# Mutating a nanobody against prephenate dehydrogenase

The target is prephenate dehydrogenase from Gammaproteobacteria, possibly a single domain of it. Its site spans helices and a loop, mixing hydrophobic and charged side chains.

Target: MENIVSSLEENLKELYRKAIDADNRLKDLKKSGHGKFAAIFKDSNLFTAESDKFMPYLEETAEQILTLKNSDKDLSDAKGDIESIVKKLHLLHKTIADLKNVLK

Starting nanobody: QWQLVESGGGLVQAGGSLRLSCTASGFTFGAKFMGWYRQTAGNEREWVAFIDGGLFDDYADSVKGRFTISRDNAKNTVYLQMNSLKPEDTAVYYCAALVKAGRMYYDYWGQGTPVTVSS

This is the structural model for those sequences.
């Protein structure tokens, strides 16, 4: 369990700098008149948060990892939580990367 | 009433140190994102450092190795230790928090504390 949590934490750490940069780029687009931004993951069953910035989604994921870290669950009881976190991390990485490619 | 209050700014000579504090009232920290930003006249605020629930901290490249962010949850306070200060660090420093209420996240900002680094 500890090794899995550490891997999730390291993966999330990579996202923080990327999300700050992505949110800055989105802010610049709003100022340049490229329209309105709806929530990044609107109508998602995966995220509870709804925001036009990435950072709230990272914070939701961080809270979930911290909850898992502080739980007494064994691996079989934590499997669903781990899967949910992995899906969030994957989607965040992919979406930020896609945004960078579109904005180049 | 929810507030962030910065303190610890002032005038310091290059090479010196300052410790900024940001104290929250009306809520407690936790796994919340807290950050320090700074702003010079005529420019937008730039990110300086963040800390998230004691999981991670990171810094802008321009301050990495010189600045350290930390938090004391018992005092509801986040600190920014600024060492080896340069004239380029002169700015108004703002503390910010990302606070969850229900499903929504809100940005809270302090009033700012000015820091002047003389050459």
């Amino acid at each position: 369990m500890e090794n899995i949590v550490s891997s999730l934490e390291e993966n999330l750490k990579e996202l923080y700098r990327k999300a700050i940069d992505a949110d800055n780029r989105l802010k610049d687009l709003k100022k340049s008149g490229h329209g309105k931004f709806a929530a990044i993951f609107k109508d998602s069953n995966l995220f509870t948060a709804e925001s036009d910035k990435f950072m709230p989604y990272l914070e939701e994921t961080a809270e979930q990892i911290l909850t898992l870290k502080n739980s007494d669950k064994d691996l079989s009881d934590a499997k669903g939580d781990i899967e949910s976190i992995v899906k969030k991390l994957h989607l965040l990485h992919k979406t930020i990367a896609d945004l960078k490619n579109v904005l180049k | 009433q929810w507030q962030l209050v910065e303190s610890g700014g002032g005038l310091v000579q290059a090479g010196g140190s300052l410790r900024l504090s940001c104290t929250a009232s009306g809520f407690t920290f936790g796994a919340k994102f807290m950050g320090w930003y700074r702003q010079t006249a005529g420019n937008e605020r730039e990110w300086v450092a963040f800390i998230d629930g004691g999981l991670f901290d990171d810094y802008a490249d321009s301050v990495k190795g010189r600045f350290t962010i930390s938090r004391d949850n018992a005092k509801n306070t986040v600190y920014l230790q600024m060492n080896s200060l340069k004239p380029e660090d002169t700015a108004v420093y703002y503390c910010a928090a990302l606070v969850k209420a229900g499903r929504m996240y809100y940005d809270y900002w302090g009033q700012g504390t000015p820091v002047t680094v003389s050459s």

All structures and binding effects here are computed predictions, not laboratory measurements. Numbering runs sequentially along each chain, not by antibody convention. Mutations are always in the nanobody, and each variant is built on and compared with the baseline, the best design so far.

## Aspartate 52 to tyrosine

Problem: Asp52, in binding loop CDR2, hydrogen-bonds to target Tyr16 but lies near the like-charged target Glu59. Does tyrosine suit it better?

Solution: Predicted affinity is lower. No reliable pose emerges, leaving the cause unclear, but removing the charge this way is not enough.

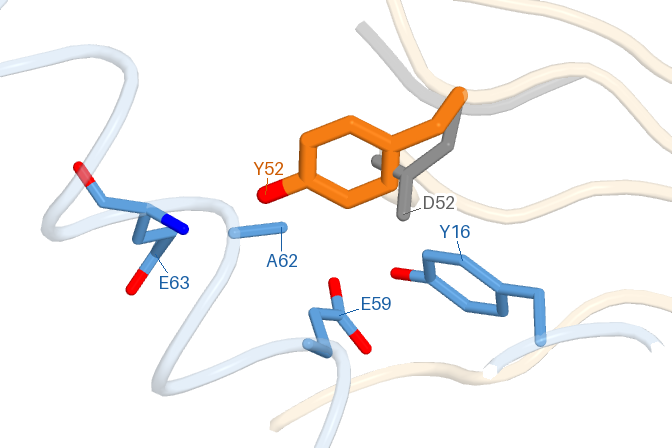
Aspartate 52 (gray) to tyrosine (orange), with target Tyr16 and Glu59 (blue). Throughout, dashed lines are the polar contacts of just the one model drawn; the text follows the consensus of the predictions, so the two can differ.

## Lysine 32 to arginine, aspartate 52 to tyrosine, phenylalanine 56 to glycine, aspartate 107 to glutamate

Problem: Lys32 grazes target Glu59, Asp52 and Phe56 both contact target Tyr16, and Asp107 pairs with target Lys53. What does replacing them do?

Solution: The predicted effect is negative, and the pose uncertain. Losing the Phe56 ring may contribute.

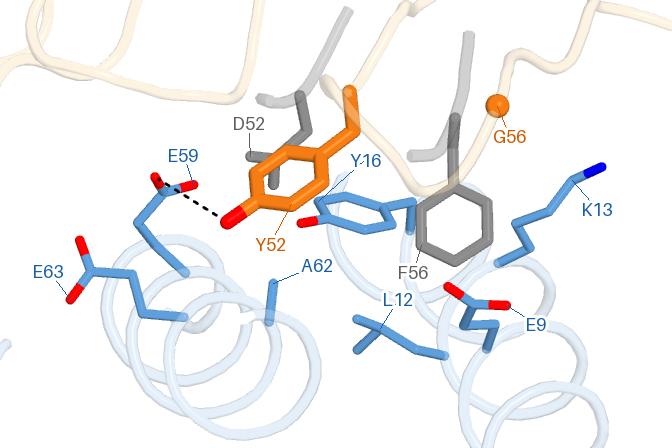
Aspartate 52 to tyrosine and phenylalanine 56 to glycine, with target Leu12 and Tyr16.

## Alanine 31 to phenylalanine, lysine 32 to threonine, aspartate 52 to tyrosine, methionine 104 to arginine

Problem: Ala31 and Lys32 skim target Glu59, Asp52 bonds to target Tyr16, and Met104 brushes target Glu50. How does this combination fare?

Solution: It is expected to be a weaker binder. Its contacts are unresolved, though Tyr52 is already unfavorable alone.

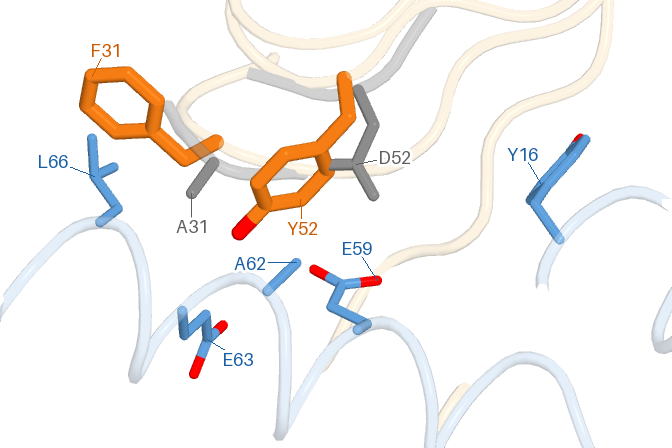
Aspartate 52 to tyrosine and alanine 31 to phenylalanine, with target Tyr16 and Leu66.

## Phenylalanine 56 to asparagine

Problem: Phe56 in CDR2 rests against target Glu9, Leu12, Lys13 and Tyr16. What happens with a small polar residue?

Solution: Predicted affinity is lower, with no dependable pose. Asparagine probably cannot cover this helix face as the ring does.

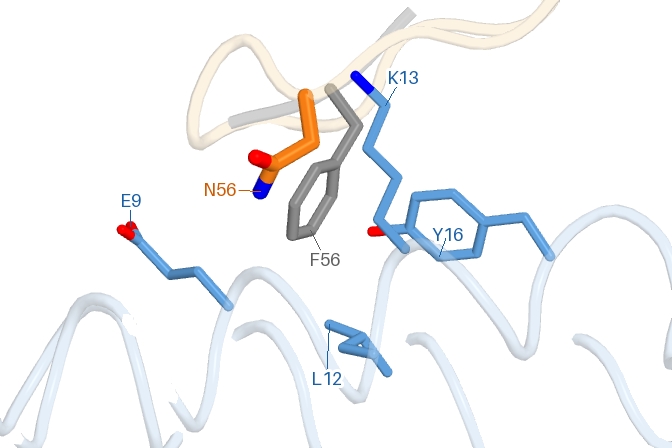
Phenylalanine 56 to asparagine, with target Leu12, Lys13 and Tyr16.

## Tyrosine 105 to arginine

Problem: Tyr105 in CDR3 lies against target Ala49, Pro56 and Glu59. Does a positive charge fit here?

Solution: The predicted effect is negative. Placement is uncertain, but a flat ring may suit the proline better than a flexible, charged chain.

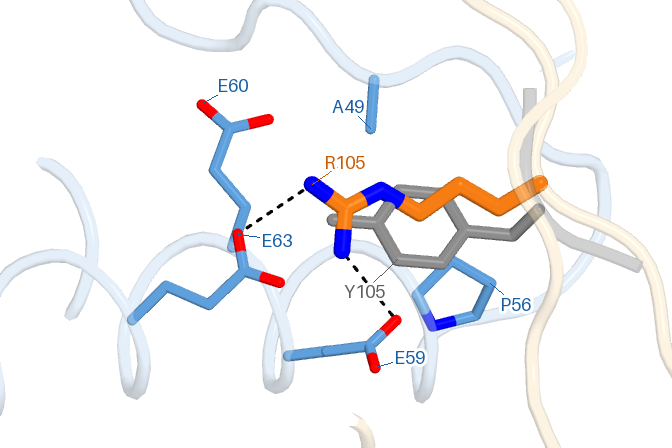
Tyrosine 105 to arginine, with target Ala49, Pro56 and Glu59.

## Methionine 104 to aspartate

Problem: Met104 in CDR3 only brushes target Glu50. What does a short acid do?

Solution: Predicted affinity is higher, and this variant becomes the baseline. Asp104 makes no lasting contact, while nanobody Phe33 gains packing against target Glu59. These contacts do not clearly explain the gain.

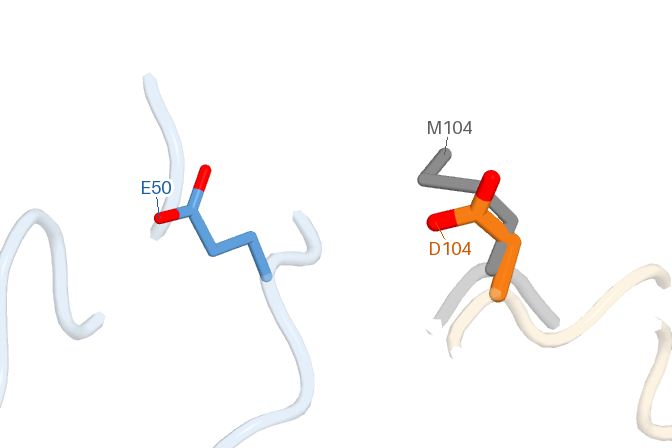
Methionine 104 to aspartate, with target Glu50.

## Phenylalanine 33 to arginine

Problem: Phe33 in CDR1 touches target Tyr16, Met55 and Glu59. Can arginine serve here?

Solution: A weaker binder is expected. No clear pose forms, plausibly because the tyrosine and methionine prefer a nonpolar neighbor.

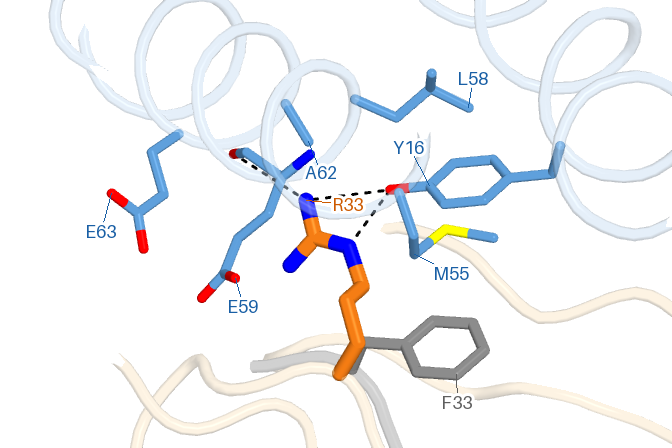
Phenylalanine 33 to arginine, with target Tyr16, Met55 and Glu59.

## Tyrosine 105 to aspartate

Problem: Tyr105 still covers target Ala49, Pro56 and Glu59. Does a negative charge fit here?

Solution: Predicted affinity is much lower, and the pose unresolved. Aspartate likely sacrifices ring packing while also repelling target Glu59.

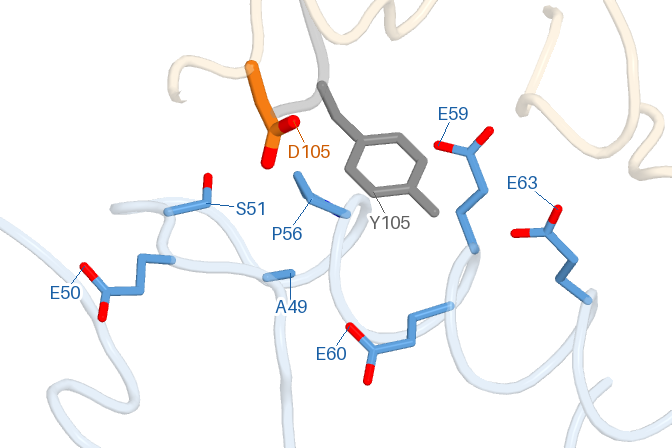
Tyrosine 105 to aspartate, with target Ala49, Pro56 and Glu59.

## Leucine 98 to valine

Problem: Leu98 in CDR3 meets target Met55, Pro56 and Glu59. What does shortening it do?

Solution: The predicted effect is negative. Valine may not reach this patch, though no trustworthy pose confirms that.

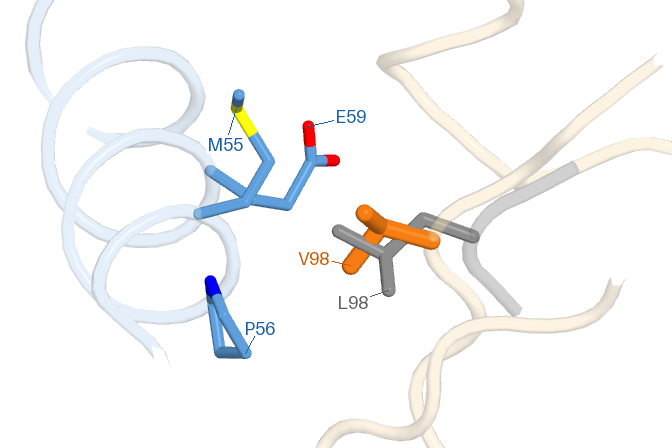
Leucine 98 to valine, with target Met55, Pro56 and Glu59.

## Phenylalanine 50 to valine, aspartate 52 to histidine, lysine 100 to arginine, tyrosine 105 to lysine

Problem: Phe50 and Asp52 touch target Tyr16, Lys100 pairs with target Glu63, and Tyr105 covers target Pro56. How do these replacements fare?

Solution: A much weaker binder is expected, with no settled pose. Losing two aromatic rings is a plausible cause, but no mutation is isolated.

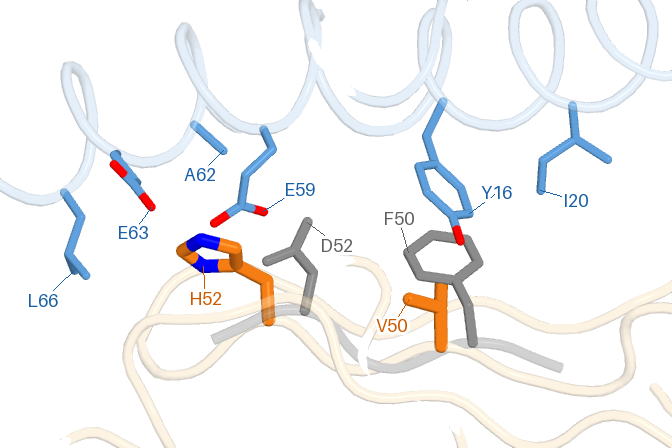
Aspartate 52 to histidine and phenylalanine 50 to valine, with target Tyr16 and Ile20.

## Phenylalanine 50 to aspartate

Problem: Phe50 in CDR2 leans on target Tyr16. Can an acid take its place?

Solution: The predicted effect is strongly negative. The pose is unreliable, but burying a charge instead of a ring is probably costly.

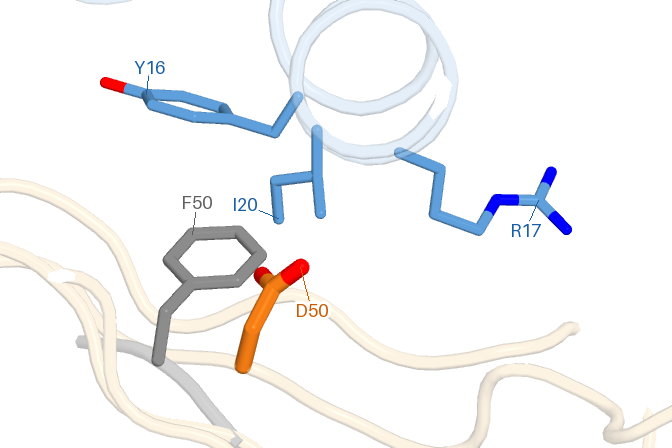
Phenylalanine 50 to aspartate, with target Tyr16, Arg17 and Ile20.

## Aspartate 52 to arginine

Problem: Asp52 still hydrogen-bonds to target Tyr16, close to target Glu59. What does reversing its charge do?

Solution: Predicted affinity is much higher, making this the baseline. Arg52 forms salt bridges with target Glu59 and Glu63, apparently turning repulsion into attraction, which tyrosine cannot do. Nanobody Phe50, Gly54 and Asp58 gain contacts with target Ile20, Lys69 and Arg17, respectively, while nanobody Leu98 leaves target Pro56.

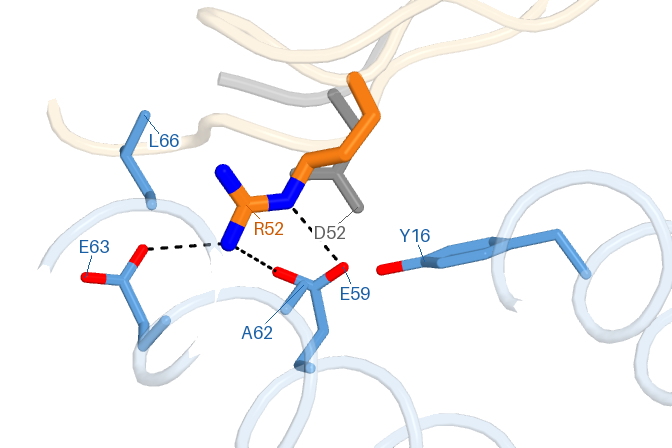
Aspartate 52 to arginine, with target Tyr16, Glu59 and Glu63.

## Arginine 52 to threonine, phenylalanine 56 to glutamate, aspartate 58 to glutamine, tyrosine 59 to glutamate

Problem: Arg52 bridges two target glutamates, Phe56 covers target Leu12 and Tyr16, and Asp58 pairs with target Arg17, which Tyr59 grazes. How does this altered CDR2 perform?

Solution: Predicted affinity is far lower, with no credible pose. Lost salt bridges and ring packing probably add up.

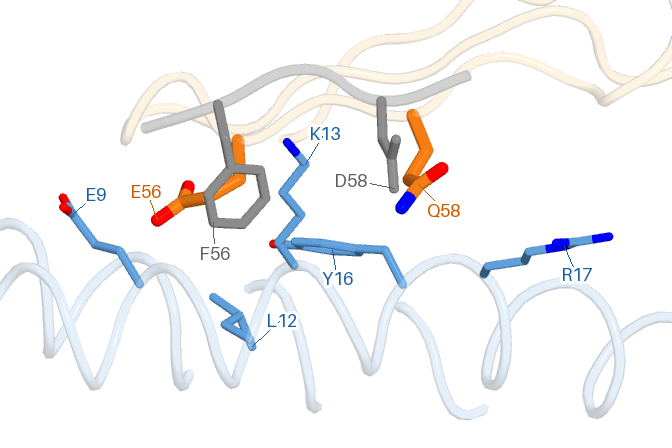
Phenylalanine 56 to glutamate and aspartate 58 to glutamine, with target Tyr16 and Arg17.

## Lysine 32 to arginine, glycine 53 to aspartate, alanine 101 to glutamate, tyrosine 106 to glutamate

Problem: Lys32 now pairs with target Glu63 and Gly53 skims target Leu66, while Ala101 and Tyr106 lack stable contacts. What follows from changing them?

Solution: The predicted effect is positive, and all four enter the baseline. Arg32 keeps the salt bridge and also reaches target Leu66, whereas the new acids add no contacts. Nanobody Tyr59 and Arg103 gain backbone hydrogen bonds to target Arg17 and Glu50, respectively, while nanobody Asp107 loses target Lys53. Arginine's reach may help, but the credit cannot be separated.

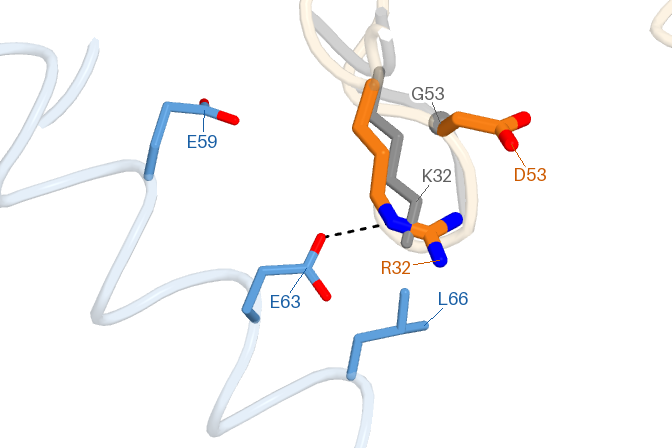
Lysine 32 to arginine and glycine 53 to aspartate, with target Glu63 and Leu66.

## Arginine 103 to histidine

Problem: Arg103 in CDR3 touches target Ala49 and holds target Glu50 by a salt bridge and a backbone hydrogen bond. How does histidine compare?

Solution: The variant is expected to be a weaker binder. His103, probably too short and mostly uncharged, keeps no stable contact. Nanobody Asp104 also loses a hydrogen bond it has by now formed with target Ser51, although nanobody Asp107 regains target Lys53.

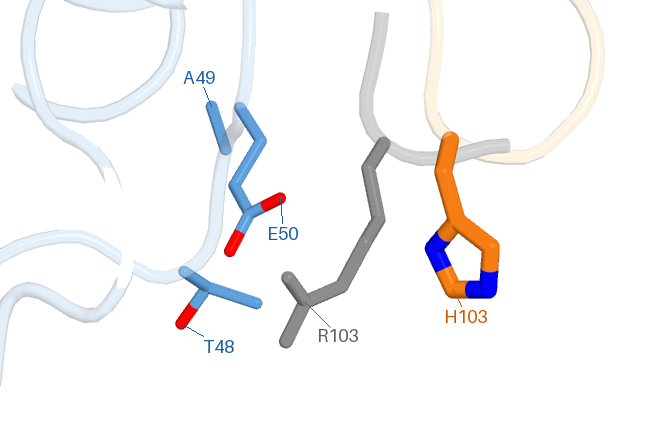
Arginine 103 to histidine, with target Ala49 and Glu50.

## Phenylalanine 33 to leucine, phenylalanine 50 to tyrosine, aspartate 53 to glycine, aspartate 58 to asparagine

Problem: The phenylalanines together cover target Tyr16, Ile20 and Met55, Asp53 skims target Leu66, and Asp58 pairs with target Arg17. What do these swaps do?

Solution: The predicted effect is strongly negative. Leu33 trades target Met55 for Glu59, Tyr50 trades target Tyr16 for Met55, and the salt bridges from nanobody positions 58 and 32 disappear. Altered packing and lost charge pairs may both matter.

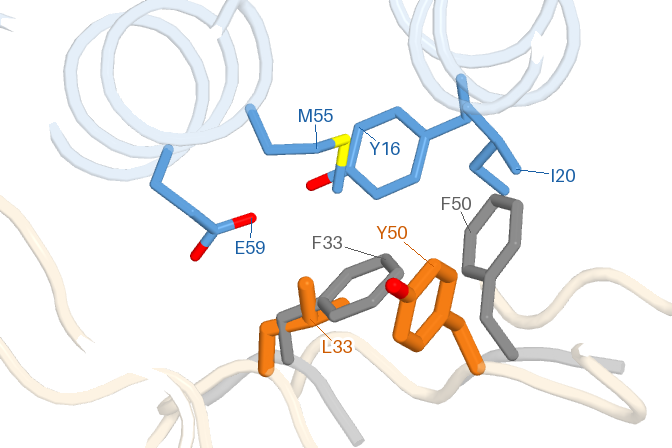
Phenylalanine 33 to leucine and phenylalanine 50 to tyrosine, with target Tyr16 and Met55.

## Arginine 32 to lysine, arginine 52 to aspartate, aspartate 53 to proline, aspartate 104 to arginine

Problem: Both arginines pair with target Glu63, Asp53 grazes target Leu66, and Asp104 engages target Ser51 and Lys53. How does this rearrangement of charges fare?

Solution: Predicted affinity is much lower. Lys32 and Pro53 hardly reach the target, and Arg104 finds no stable partner. Asp52 regains target Tyr16 but again faces target Glu59, so repulsion likely compounds the lost salt bridges.

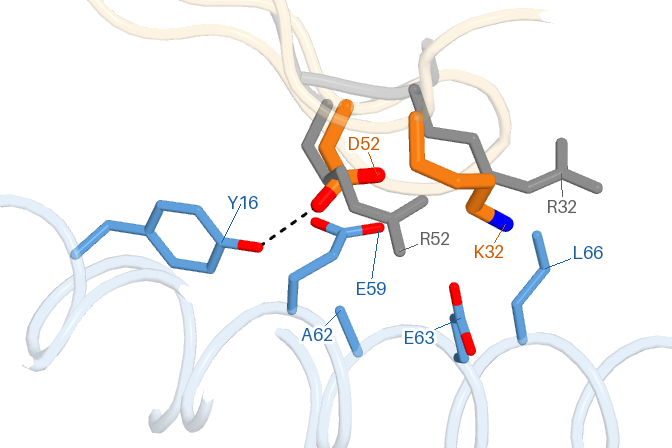
Arginine 52 to aspartate and arginine 32 to lysine, with target Glu59 and Glu63.

## What the predictions favor

The best design carries Arg32, Arg52, Asp53, Glu101, Asp104 and Glu106, and is expected to be a much stronger binder than the starting nanobody.

Final nanobody: QWQLVESGGGLVQAGGSLRLSCTASGFTFGARFMGWYRQTAGNEREWVAFIRDGLFDDYADSVKGRFTISRDNAKNTVYLQMNSLKPEDTAVYYCAALVKEGRDYEDYWGQGTPVTVSS

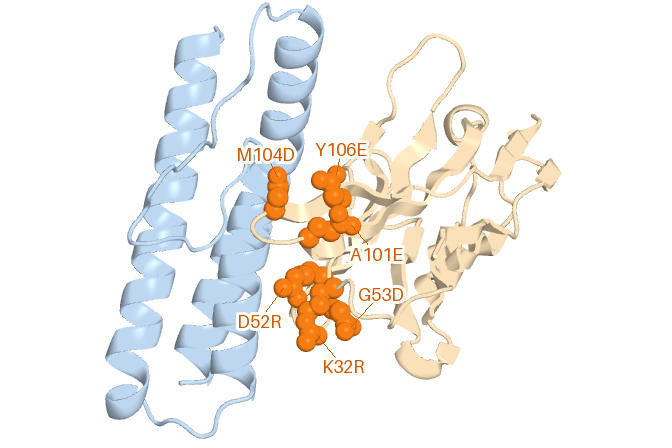
The final complex, with the target pale blue, the nanobody pale orange and mutated side chains as orange spheres.

The predictions favor long, positive side chains facing target Glu59 and Glu63, above all nanobody Arg52, joined by Arg32. They also favor aromatic rings at nanobody positions 33, 50 and 56 around target Tyr16, tyrosine at 105 against target Pro56, and leucine at 98 against target Met55.

Around this core, the modelled interface pairs nanobody Arg103 with target Glu50, nanobody Asp104 with target Lys53, and nanobody Asp58 with target Arg17. The predictions argue against replacing the core rings with charged or small polar residues, shortening nanobody Leu98 or Arg103, and placing an acid beside target Glu59.